Researcher: The target is a DUF370 domain-containing protein from Clostridium: MNKLINVGYENTVNMEKVISITNAKSSPTRRMIQRAKEKDLLVDATEGKKTVTAIVMESGHVILSAVRIETLKKRIG

The starting antibody Fv, numbered sequentially along each chain, is: VH: EVQLQQSGADLVKPGASVKLSCTASGFTISNSDIHWVKQRPEQGLEWIGRINAKIGLLKYDPKFQGKATITTDTSSNTAYLQLSSLTSEDTAVYYCASARRRYRGALAYWGQGTSVTVSS VL: DIQMTQSPASLSASVGETVTITCRASGNIYGKLAWYQQKQGKSPQLLVYSASNLADGVPSRFSGSGSGTQYSLKINSLQPEDFGSYYCQHDLSNRITFGGGTKLEIK

Predicted starting complex, target first:
């Protein structure tokens, strides 16, 4: 059974496919985001708001979210 | 040859639900970006949402959040659109379409459309 | 959220004429714009992607152009099979929006 969580602005992510959820401000995460962008693997789910969280998917895609990690943890359970 | 084959027309009563299907041939639907588009009679195109099962991503236009449910079934190579709590505003043709990287995410392949008529 | 304004809403032209349909975005969409043709009773078909690139099999009398917030579809030497509806579409921030459409009628 797939577990779906809302990561903002009607974007829903299958938690079974998530590798990690990290703070977007850290240097390692910023480099990861840039690499994903260069490979056309970046999905922007922020609707233009400040990127707070990066969600790394099994596929190699990185989903950018404006939802704080603490809030996402509550949605996961 | 790439094709999207949609289920046949539906006549449904207000308040009911309907589940439309979109079966792919020539490619794997769960590895693809599949979109659903609504077109009311004599009206333009409205985007409903998208699913990519390989990525694990699903997004709806806010107008359709709570109205539409998009899913896929890998074993049958089929995407589904379920519409709930039907009203006359839901009478439309519904298209599935596949976005392609070759076309930078533009909707390159379209199903033939499924007509849904909601009547009392 | 980016609004798309497509004009004109309808257009009548004769075979052999050149017509231009425009699509204006409320903010920069960075060339991420596609054009679709929909003939009566048929599914939409992709004509142009990334503002100016023709999809495979599309006649060269079609051309797309534009940047920033203003985009155009031009049809040179209009043919009888070109009548129908035309839609622009952008894909920004994982969201798709269609223009309101242009109905092209042949005089």
């Amino acid at each position: 059974m797939n577990k779906l969580i809302n990561v903002g602005y009607e974007n829903t992510v299958n938690m079974e496919k998530v590798i990690s959820i990290t703070n977007a401000k850290s240097s390692p995460t910023r480099r990861m985001i840039q690499r994903a962008k260069e490979k056309d693997l970046l999905v922007d789910a922020t609707e233009g708001k400040k990127t707070v969280t990066a969600i790394v998917m099994e596929s190699g895609h990185v989903i950018l979210s404006a939802v704080r990690i603490e809030t996402l943890k509550k949605r996961i359970g | 040859e790439v094709q999207l084959q949609q289920s046949g027309a539906d006549l449904v009563k207000p308040g009911a639900s309907v589940k439309l299907s979109c079966t792919a041939s020539g490619f794997t639907i769960s590895n693809s970006d599949i979109h659903w588009v609504k077109q009311r009679p004599e009206q333009g195109l409205e985007w409903i949402g998208r699913i990519n099962a390989k990525i694990g991503l699903l997004k709806y236009d806010p107008k359709f959040q709570g109205k539409a449910t998009i899913t896929t079934d890998t074993s049958s190579n089929t995407a589904y659109l379920q519409l709930s709590s039907l009203t006359s505003e839901d009478t439309a043709v519904y298209y599935c379409a596949s976005a392609r990287r070759r076309y930078r995410g533009a909707l390159a392949y379209w199903g033939q459309g499924t007509s849904v008529t909601v009547s009392s | 959220d980016i609004q798309m304004t497509q004009s004109p809403a309808s257009l009548s032209a004769s075979v052999g004429e050149t017509v231009t349909i425009t699509c204006r975005a409320s903010g920069n969409i960075y060339g991420k714009l596609a054009w679709y043709q929909q003939k009566q009773g048929k599914s939409p078909q992709l004509l142009v992607y990334s503002a100016s690139n023709l999809a495979d099999g599309v006649p060269s009398r079609f051309s797309g152009s534009g940047s920033g917030t203003q985009y155009s579809l031009k049809i040179n030497s209009l043919q009888p099979e070109d009548f129908g509806s035309y839609y622009c579409q952008h894909d920004l921030s994982n969201r798709i929006t269609f223009g309101g459409g242009t109905k092209l009628e042949i005089k």

Modeller: All structures and binding effects here are computational predictions, not experimental measurements.

Researcher: Should swapping heavy isoleucine 55 to valine, in CDR-H2, be avoided?

Modeller: Yes, predicted binding drops sharply. Heavy Ile55 rests against target His61, and with valine the model finds no reliable placement for the antibody. Valine is one carbon shorter, so reach may matter here. The starting design remains the current lead.

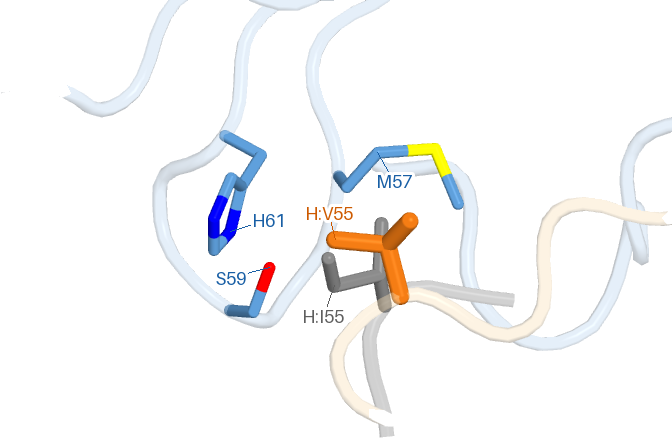
Heavy isoleucine 55 to valine, with the old side chain gray, the new one orange, and target Met57, Ser59 and His61 blue. Only one of the repeated predictions is pictured each time, with dashes for its possible hydrogen bonds; the text follows the consensus of the predictions, so the two can differ.

Researcher: What does light serine 93 to aspartate, in CDR-L3, do to the strength of the complex?

Modeller: Nothing notable in the prediction, so it is not kept. Serine only grazes target Asp44 and Glu47. Aspartate presses against Glu47, and heavy Lys59 gains contact with target Glu10, but the swap puts a negative charge beside two acidic residues. Repulsion may cancel the benefit of closer packing.

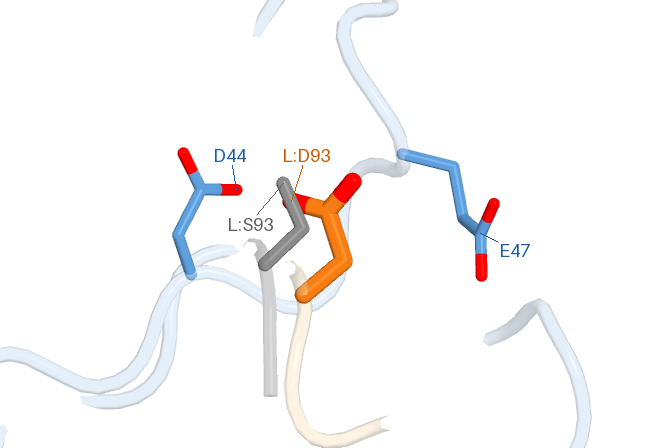
Light serine 93 to aspartate, with target Asp44 and Glu47.

Researcher: Does pairing heavy glycine 56 to aspartate with heavy arginine 101 to glutamine undermine what the current lead does well?

Modeller: Yes, it severely undermines predicted binding, and both swaps are dropped. Heavy Gly56 in CDR-H2 makes a backbone-to-backbone hydrogen bond with target Asn14, while heavy Arg101 in CDR-H3 forms a salt bridge with target Asp40. The mutant has no dependable bound structure. Crowding at the glycine or losing the charge pair could contribute, but the effects cannot be separated.

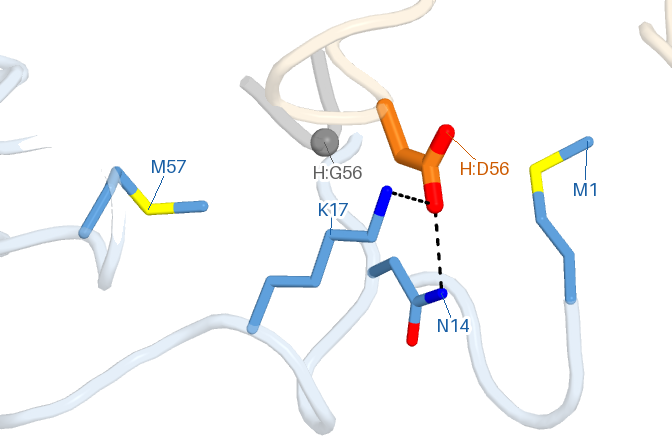
Heavy glycine 56 to aspartate, with target Met1, Asn14, Lys17 and Met57.

Researcher: Would light serine 93 to asparagine strengthen the grip on the target?

Modeller: Yes, it strengthens modelled binding and becomes the current lead. Like serine, asparagine only brushes target Asp44 and Glu47, so the contacts do not explain the gain. Since the similarly sized aspartate brings no benefit, a neutral amide may suit this acidic patch better.

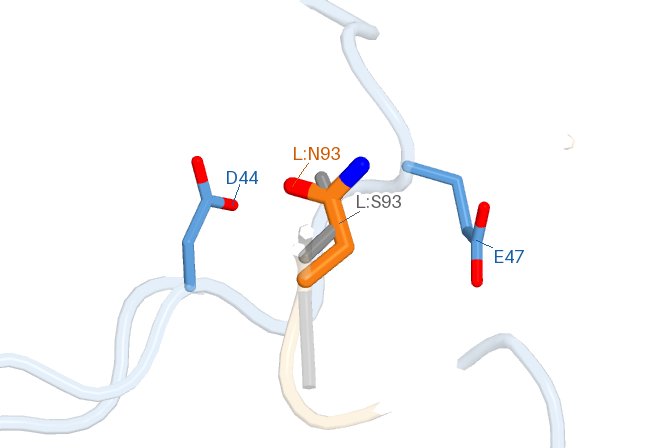
Light serine 93 to asparagine, with target Asp44 and Glu47.

Researcher: Should heavy lysine 54 to tyrosine together with light asparagine 93 to aspartate be avoided?

Modeller: Yes, computed binding drops, and the current lead stays. In CDR-H2, heavy Lys54 skims target Lys17 and Ser59, whereas tyrosine settles against Ser59. Light Asp93 meets target Glu47, again bringing like charges together. Giving up the favorable asparagine could account for the loss, which leaves the tyrosine's own effect unknown.

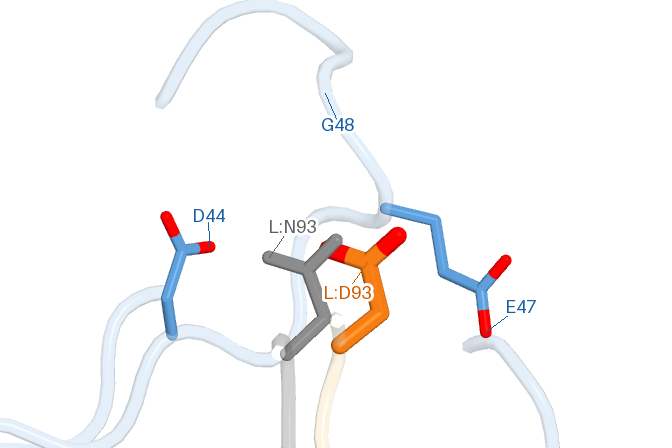
Light asparagine 93 to aspartate, with target Asp44, Glu47 and Gly48.

Researcher: What does heavy alanine 53 to leucine, in CDR-H2, do to the strength of the complex?

Modeller: It is predicted to strengthen it, and joins light Asn93 in the current lead. Alanine has marginal contact with target Lys17. The longer leucine also reaches target Met1, though both contacts are faint, and heavy Leu57 loses its packing against target Val43. These changes offer no clear reason for the improvement.

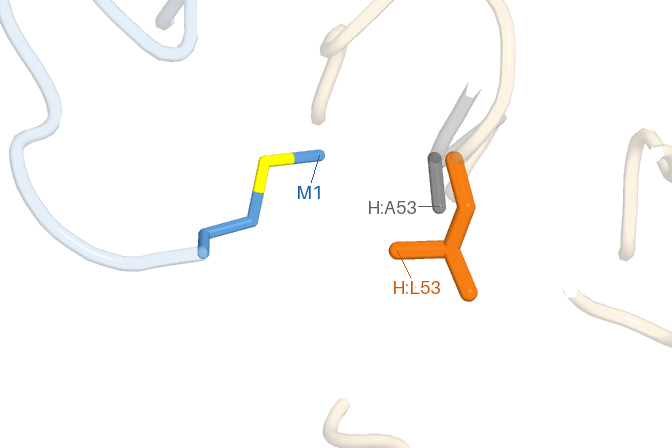
Heavy alanine 53 to leucine, with target Met1.

Researcher: Do heavy glycine 56 to histidine and light asparagine 94 to arginine undermine the current lead?

Modeller: Yes, expected binding is far weaker, so neither is kept. Histidine lies against target Lys17, but the glycine's backbone bond to target Asn14 is gone. In CDR-L3, arginine preserves the asparagine's hydrogen bond to target Asn11 while losing contact with target Val43.

The changes spread further. Heavy Asn31 bonds to the backbone of target Asp40, and heavy Lys54 and Ile55 meet target His61 and Met57, respectively. Meanwhile, heavy framework residues Tyr60, Pro62 and Gln65 all let go of target Glu10. This suggests that one or both larger side chains shift the antibody into a poorer fit.

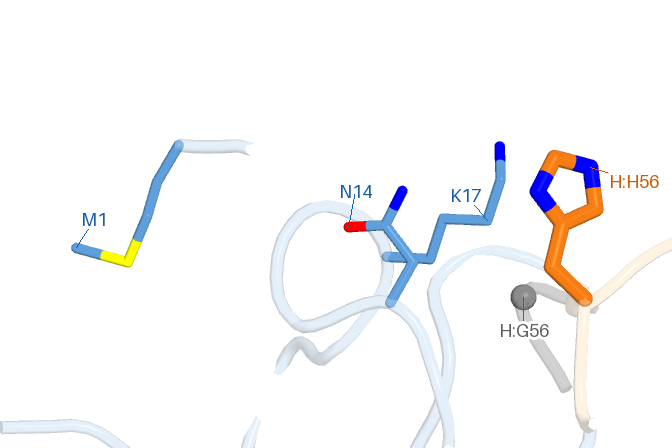
Heavy glycine 56 to histidine, with target Met1, Asn14 and Lys17.

Researcher: Would heavy arginine 104 to lysine, in CDR-H3, tighten the grip?

Modeller: No, predicted binding stays roughly where it is, and arginine remains. Both positive side chains only graze target Asp40, so there seems little to gain or lose. Light Asn93 comes to rest against target Glu47 without evident benefit.

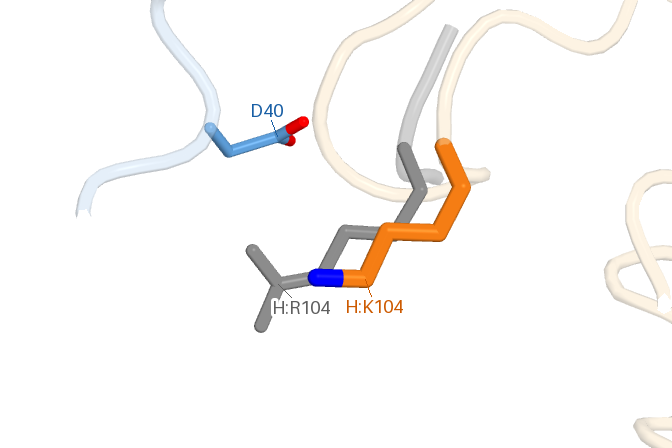
Heavy arginine 104 to lysine, with target Asp40.

Researcher: Should heavy arginine 101 to glycine be avoided?

Modeller: Not necessarily; it is neutral in the prediction, though not adopted. In the current lead, heavy Arg101 hydrogen-bonds to the backbone of target Lys39 and Asp40, while glycine makes no lasting contact. Target Glu10 gains heavy Lys59 as a packing partner and loses heavy Gln65, and light Asn93 meets target Glu47. The arginine's bonds may add little, or these shifts may compensate.

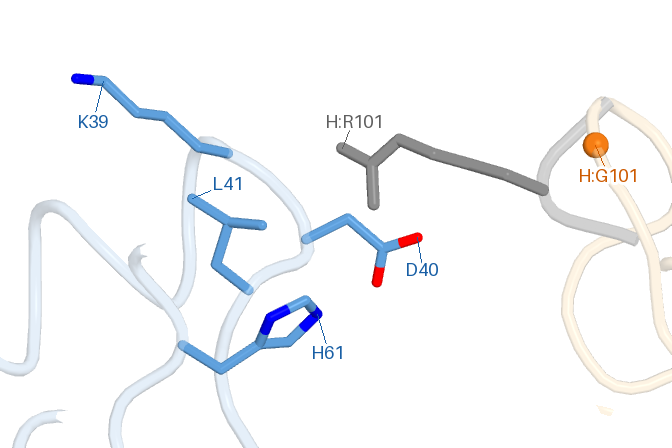
Heavy arginine 101 to glycine, with target Lys39, Asp40, Leu41 and His61.

Researcher: What does heavy arginine 101 to lysine do to the strength of the complex?

Modeller: Nothing notable is predicted, so the current lead stands. Lysine keeps the charge but loses the bonds to the backbone of target Lys39 and Asp40, and light Asn93 again leans on target Glu47. With glycine also tolerated, neither those bonds nor the charge appears essential.

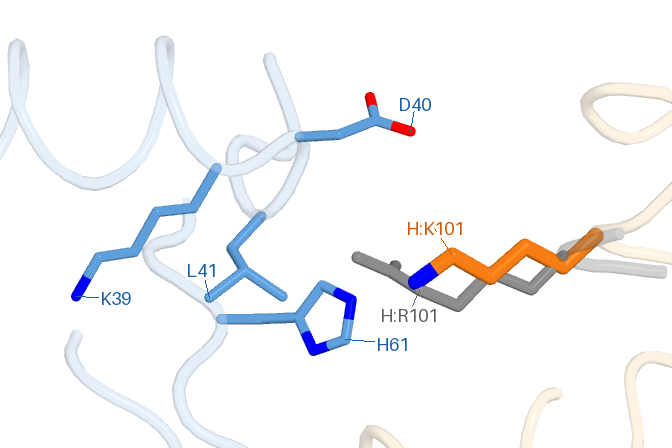
Heavy arginine 101 to lysine, with target Lys39, Asp40, Leu41 and His61.

Researcher: Does heavy threonine 28 to serine plus heavy alanine 108 to proline undermine the existing hold on the target?

Modeller: No, the pair builds on it, improving computed binding, and both enter the current lead. Neither position, in CDR-H1 and CDR-H3 respectively, contacts the target consistently before or after. Elsewhere, light Asn94 gains a hydrogen bond to the backbone of target Asp44, light Asn93 meets target Glu47, and heavy Lys59 meets target Glu10. Light Asp1 no longer sits close to the like charge of Glu47.

Against that, target Glu10 loses its backbone bond with heavy Tyr60 and its contact with heavy Gln65. Proline restricts the backbone, so an indirect effect on loop shape is plausible, but neither swap can take the credit alone.

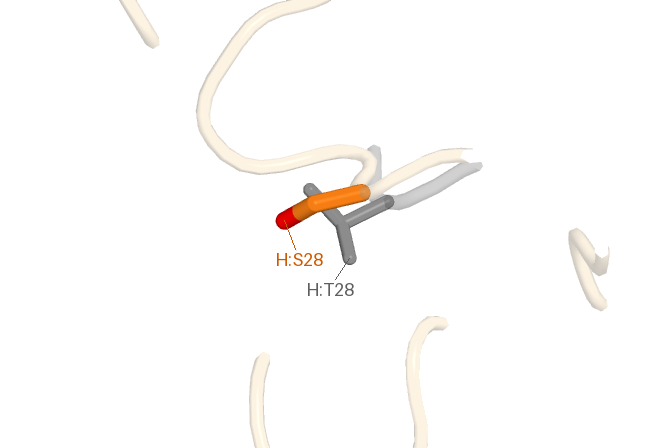
Heavy threonine 28 to serine, with no target residue near enough to be drawn.

Researcher: Would heavy glycine 56 to phenylalanine with heavy leucine 57 to histidine strengthen the grip?

Modeller: No, the modelled grip weakens greatly, and the mutant is discarded. In the current lead, heavy Gly56 bonds to the backbone of target Asn14, and heavy Leu57 lightly touches target Asn11, Thr12, Val13 and Val43. The mutant cannot be placed with confidence. Aspartate, histidine and phenylalanine at heavy 56 all accompany large losses, suggesting that the backbone pairing needs glycine's small size or flexibility, although each comes with another swap.

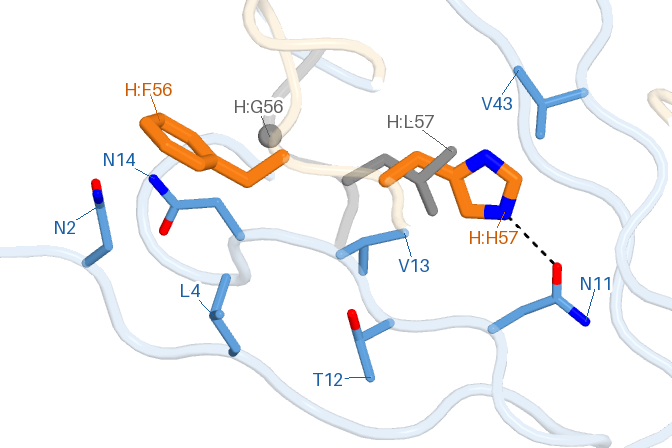
Heavy glycine 56 to phenylalanine and leucine 57 to histidine, with target Asn2, Leu4, Asn11, Thr12, Val13, Asn14 and Val43.

Researcher: Should heavy arginine 102 to lysine combined with heavy arginine 104 to lysine be avoided?

Modeller: Not necessarily; predicted binding is about level, and the arginines stay. Heavy 102, in CDR-H3, has no stable target contact either way. Heavy Arg104 now forms a salt bridge with target Asp40, and lysine preserves it, which may explain the tolerance. Heavy Lys59 loses its hydrogen bond to the backbone of target Tyr9 at no apparent cost.

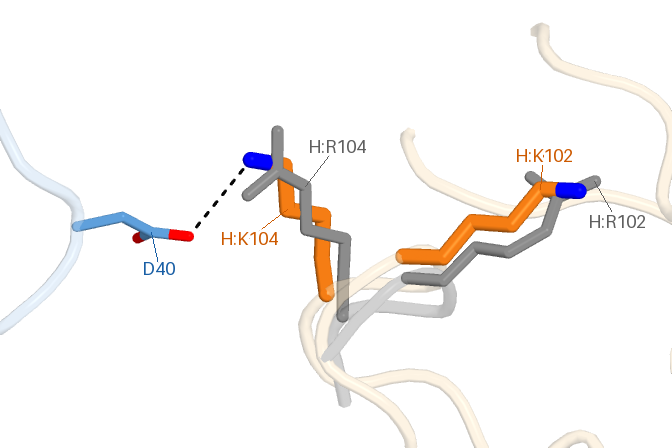
Heavy arginine 104 to lysine and arginine 102 to lysine, with target Asp40.

Researcher: What does heavy arginine 104 to lysine alone do to the complex now?

Modeller: Nothing notable for its computed strength, so it is not carried forward. The salt bridge with target Asp40 fades to a glancing contact, which suggests that this charge pair contributes little.

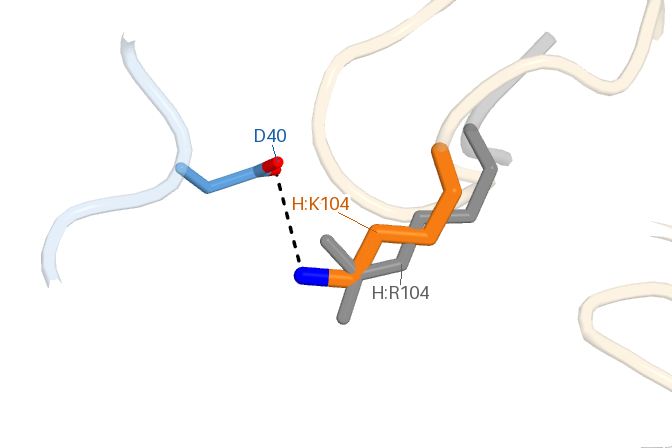
Heavy arginine 104 to lysine, with target Asp40.

Researcher: Do heavy arginine 104 to tyrosine and light asparagine 94 to aspartate undermine what the current lead does well?

Modeller: Yes, predicted binding falls steeply, and neither is kept. Heavy Arg104 pairs with target Asp40, and light Asn94 hydrogen-bonds to target Asn11 and the backbone of Asp44. The mutant yields no trustworthy arrangement to compare. Tyrosine removes a positive charge, while aspartate replaces a hydrogen-bond donor with a negative charge near an acidic surface. Either could be responsible.

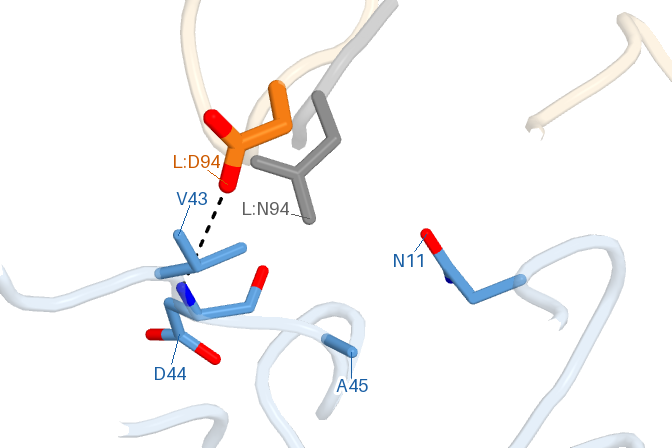
Light asparagine 94 to aspartate, with target Asn11, Val43, Asp44 and Ala45.

Researcher: Which design is best overall?

Modeller: The one combining light serine 93 to asparagine with heavy alanine 53 to leucine, heavy threonine 28 to serine and heavy alanine 108 to proline. It is predicted to bind far better than the start, with moderate confidence in its interface: VH: EVQLQQSGADLVKPGASVKLSCTASGFSISNSDIHWVKQRPEQGLEWIGRINLKIGLLKYDPKFQGKATITTDTSSNTAYLQLSSLTSEDTAVYYCASARRRYRGALPYWGQGTSVTVSS VL: DIQMTQSPASLSASVGETVTITCRASGNIYGKLAWYQQKQGKSPQLLVYSASNLADGVPSRFSGSGSGTQYSLKINSLQPEDFGSYYCQHDLNNRITFGGGTKLEIK

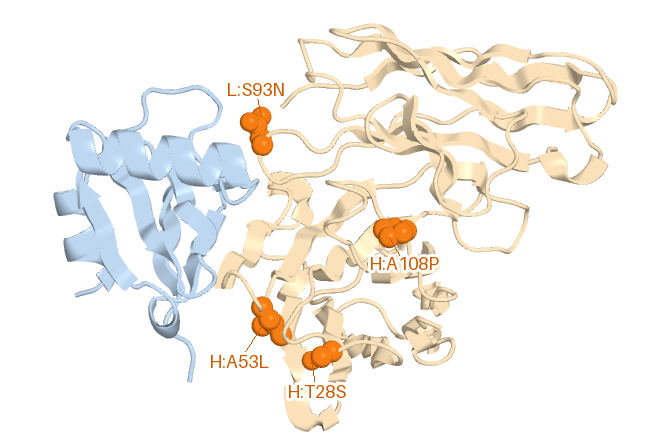
The final complex, with the target pale blue, the binder pale orange, and side chains that differ from the start as orange spheres.

Researcher: What does this target want from a binder?

Modeller: The predictions favor a CDR-H2 that pairs backbone to backbone, heavy Gly56 with target Asn14 and heavy Leu58 with target Thr12. Alongside, they favor heavy Ile55 against target His61 and leucine over alanine at heavy 53. Positive heavy Lys59 bridges to target Glu47 and joins heavy Pro62 against target Glu10, though heavy 58, 59 and 62 are never varied.

In the light chain, they favor neutral amides: Asn93 beside target Glu47, and Asn94 bonding to target Asn11 and Asp44. Heavy Ser28 and Pro108 help as a pair, apparently indirectly. Near target Asp40 there is more freedom, with heavy 101 accepting glycine or lysine and heavy 104 accepting lysine.

They argue against shortening heavy Ile55 to valine. Less certainly, because the losses come from paired swaps, they also discourage adding a side chain at heavy 56, replacing light Asn93 with aspartate, or putting either charge at light 94.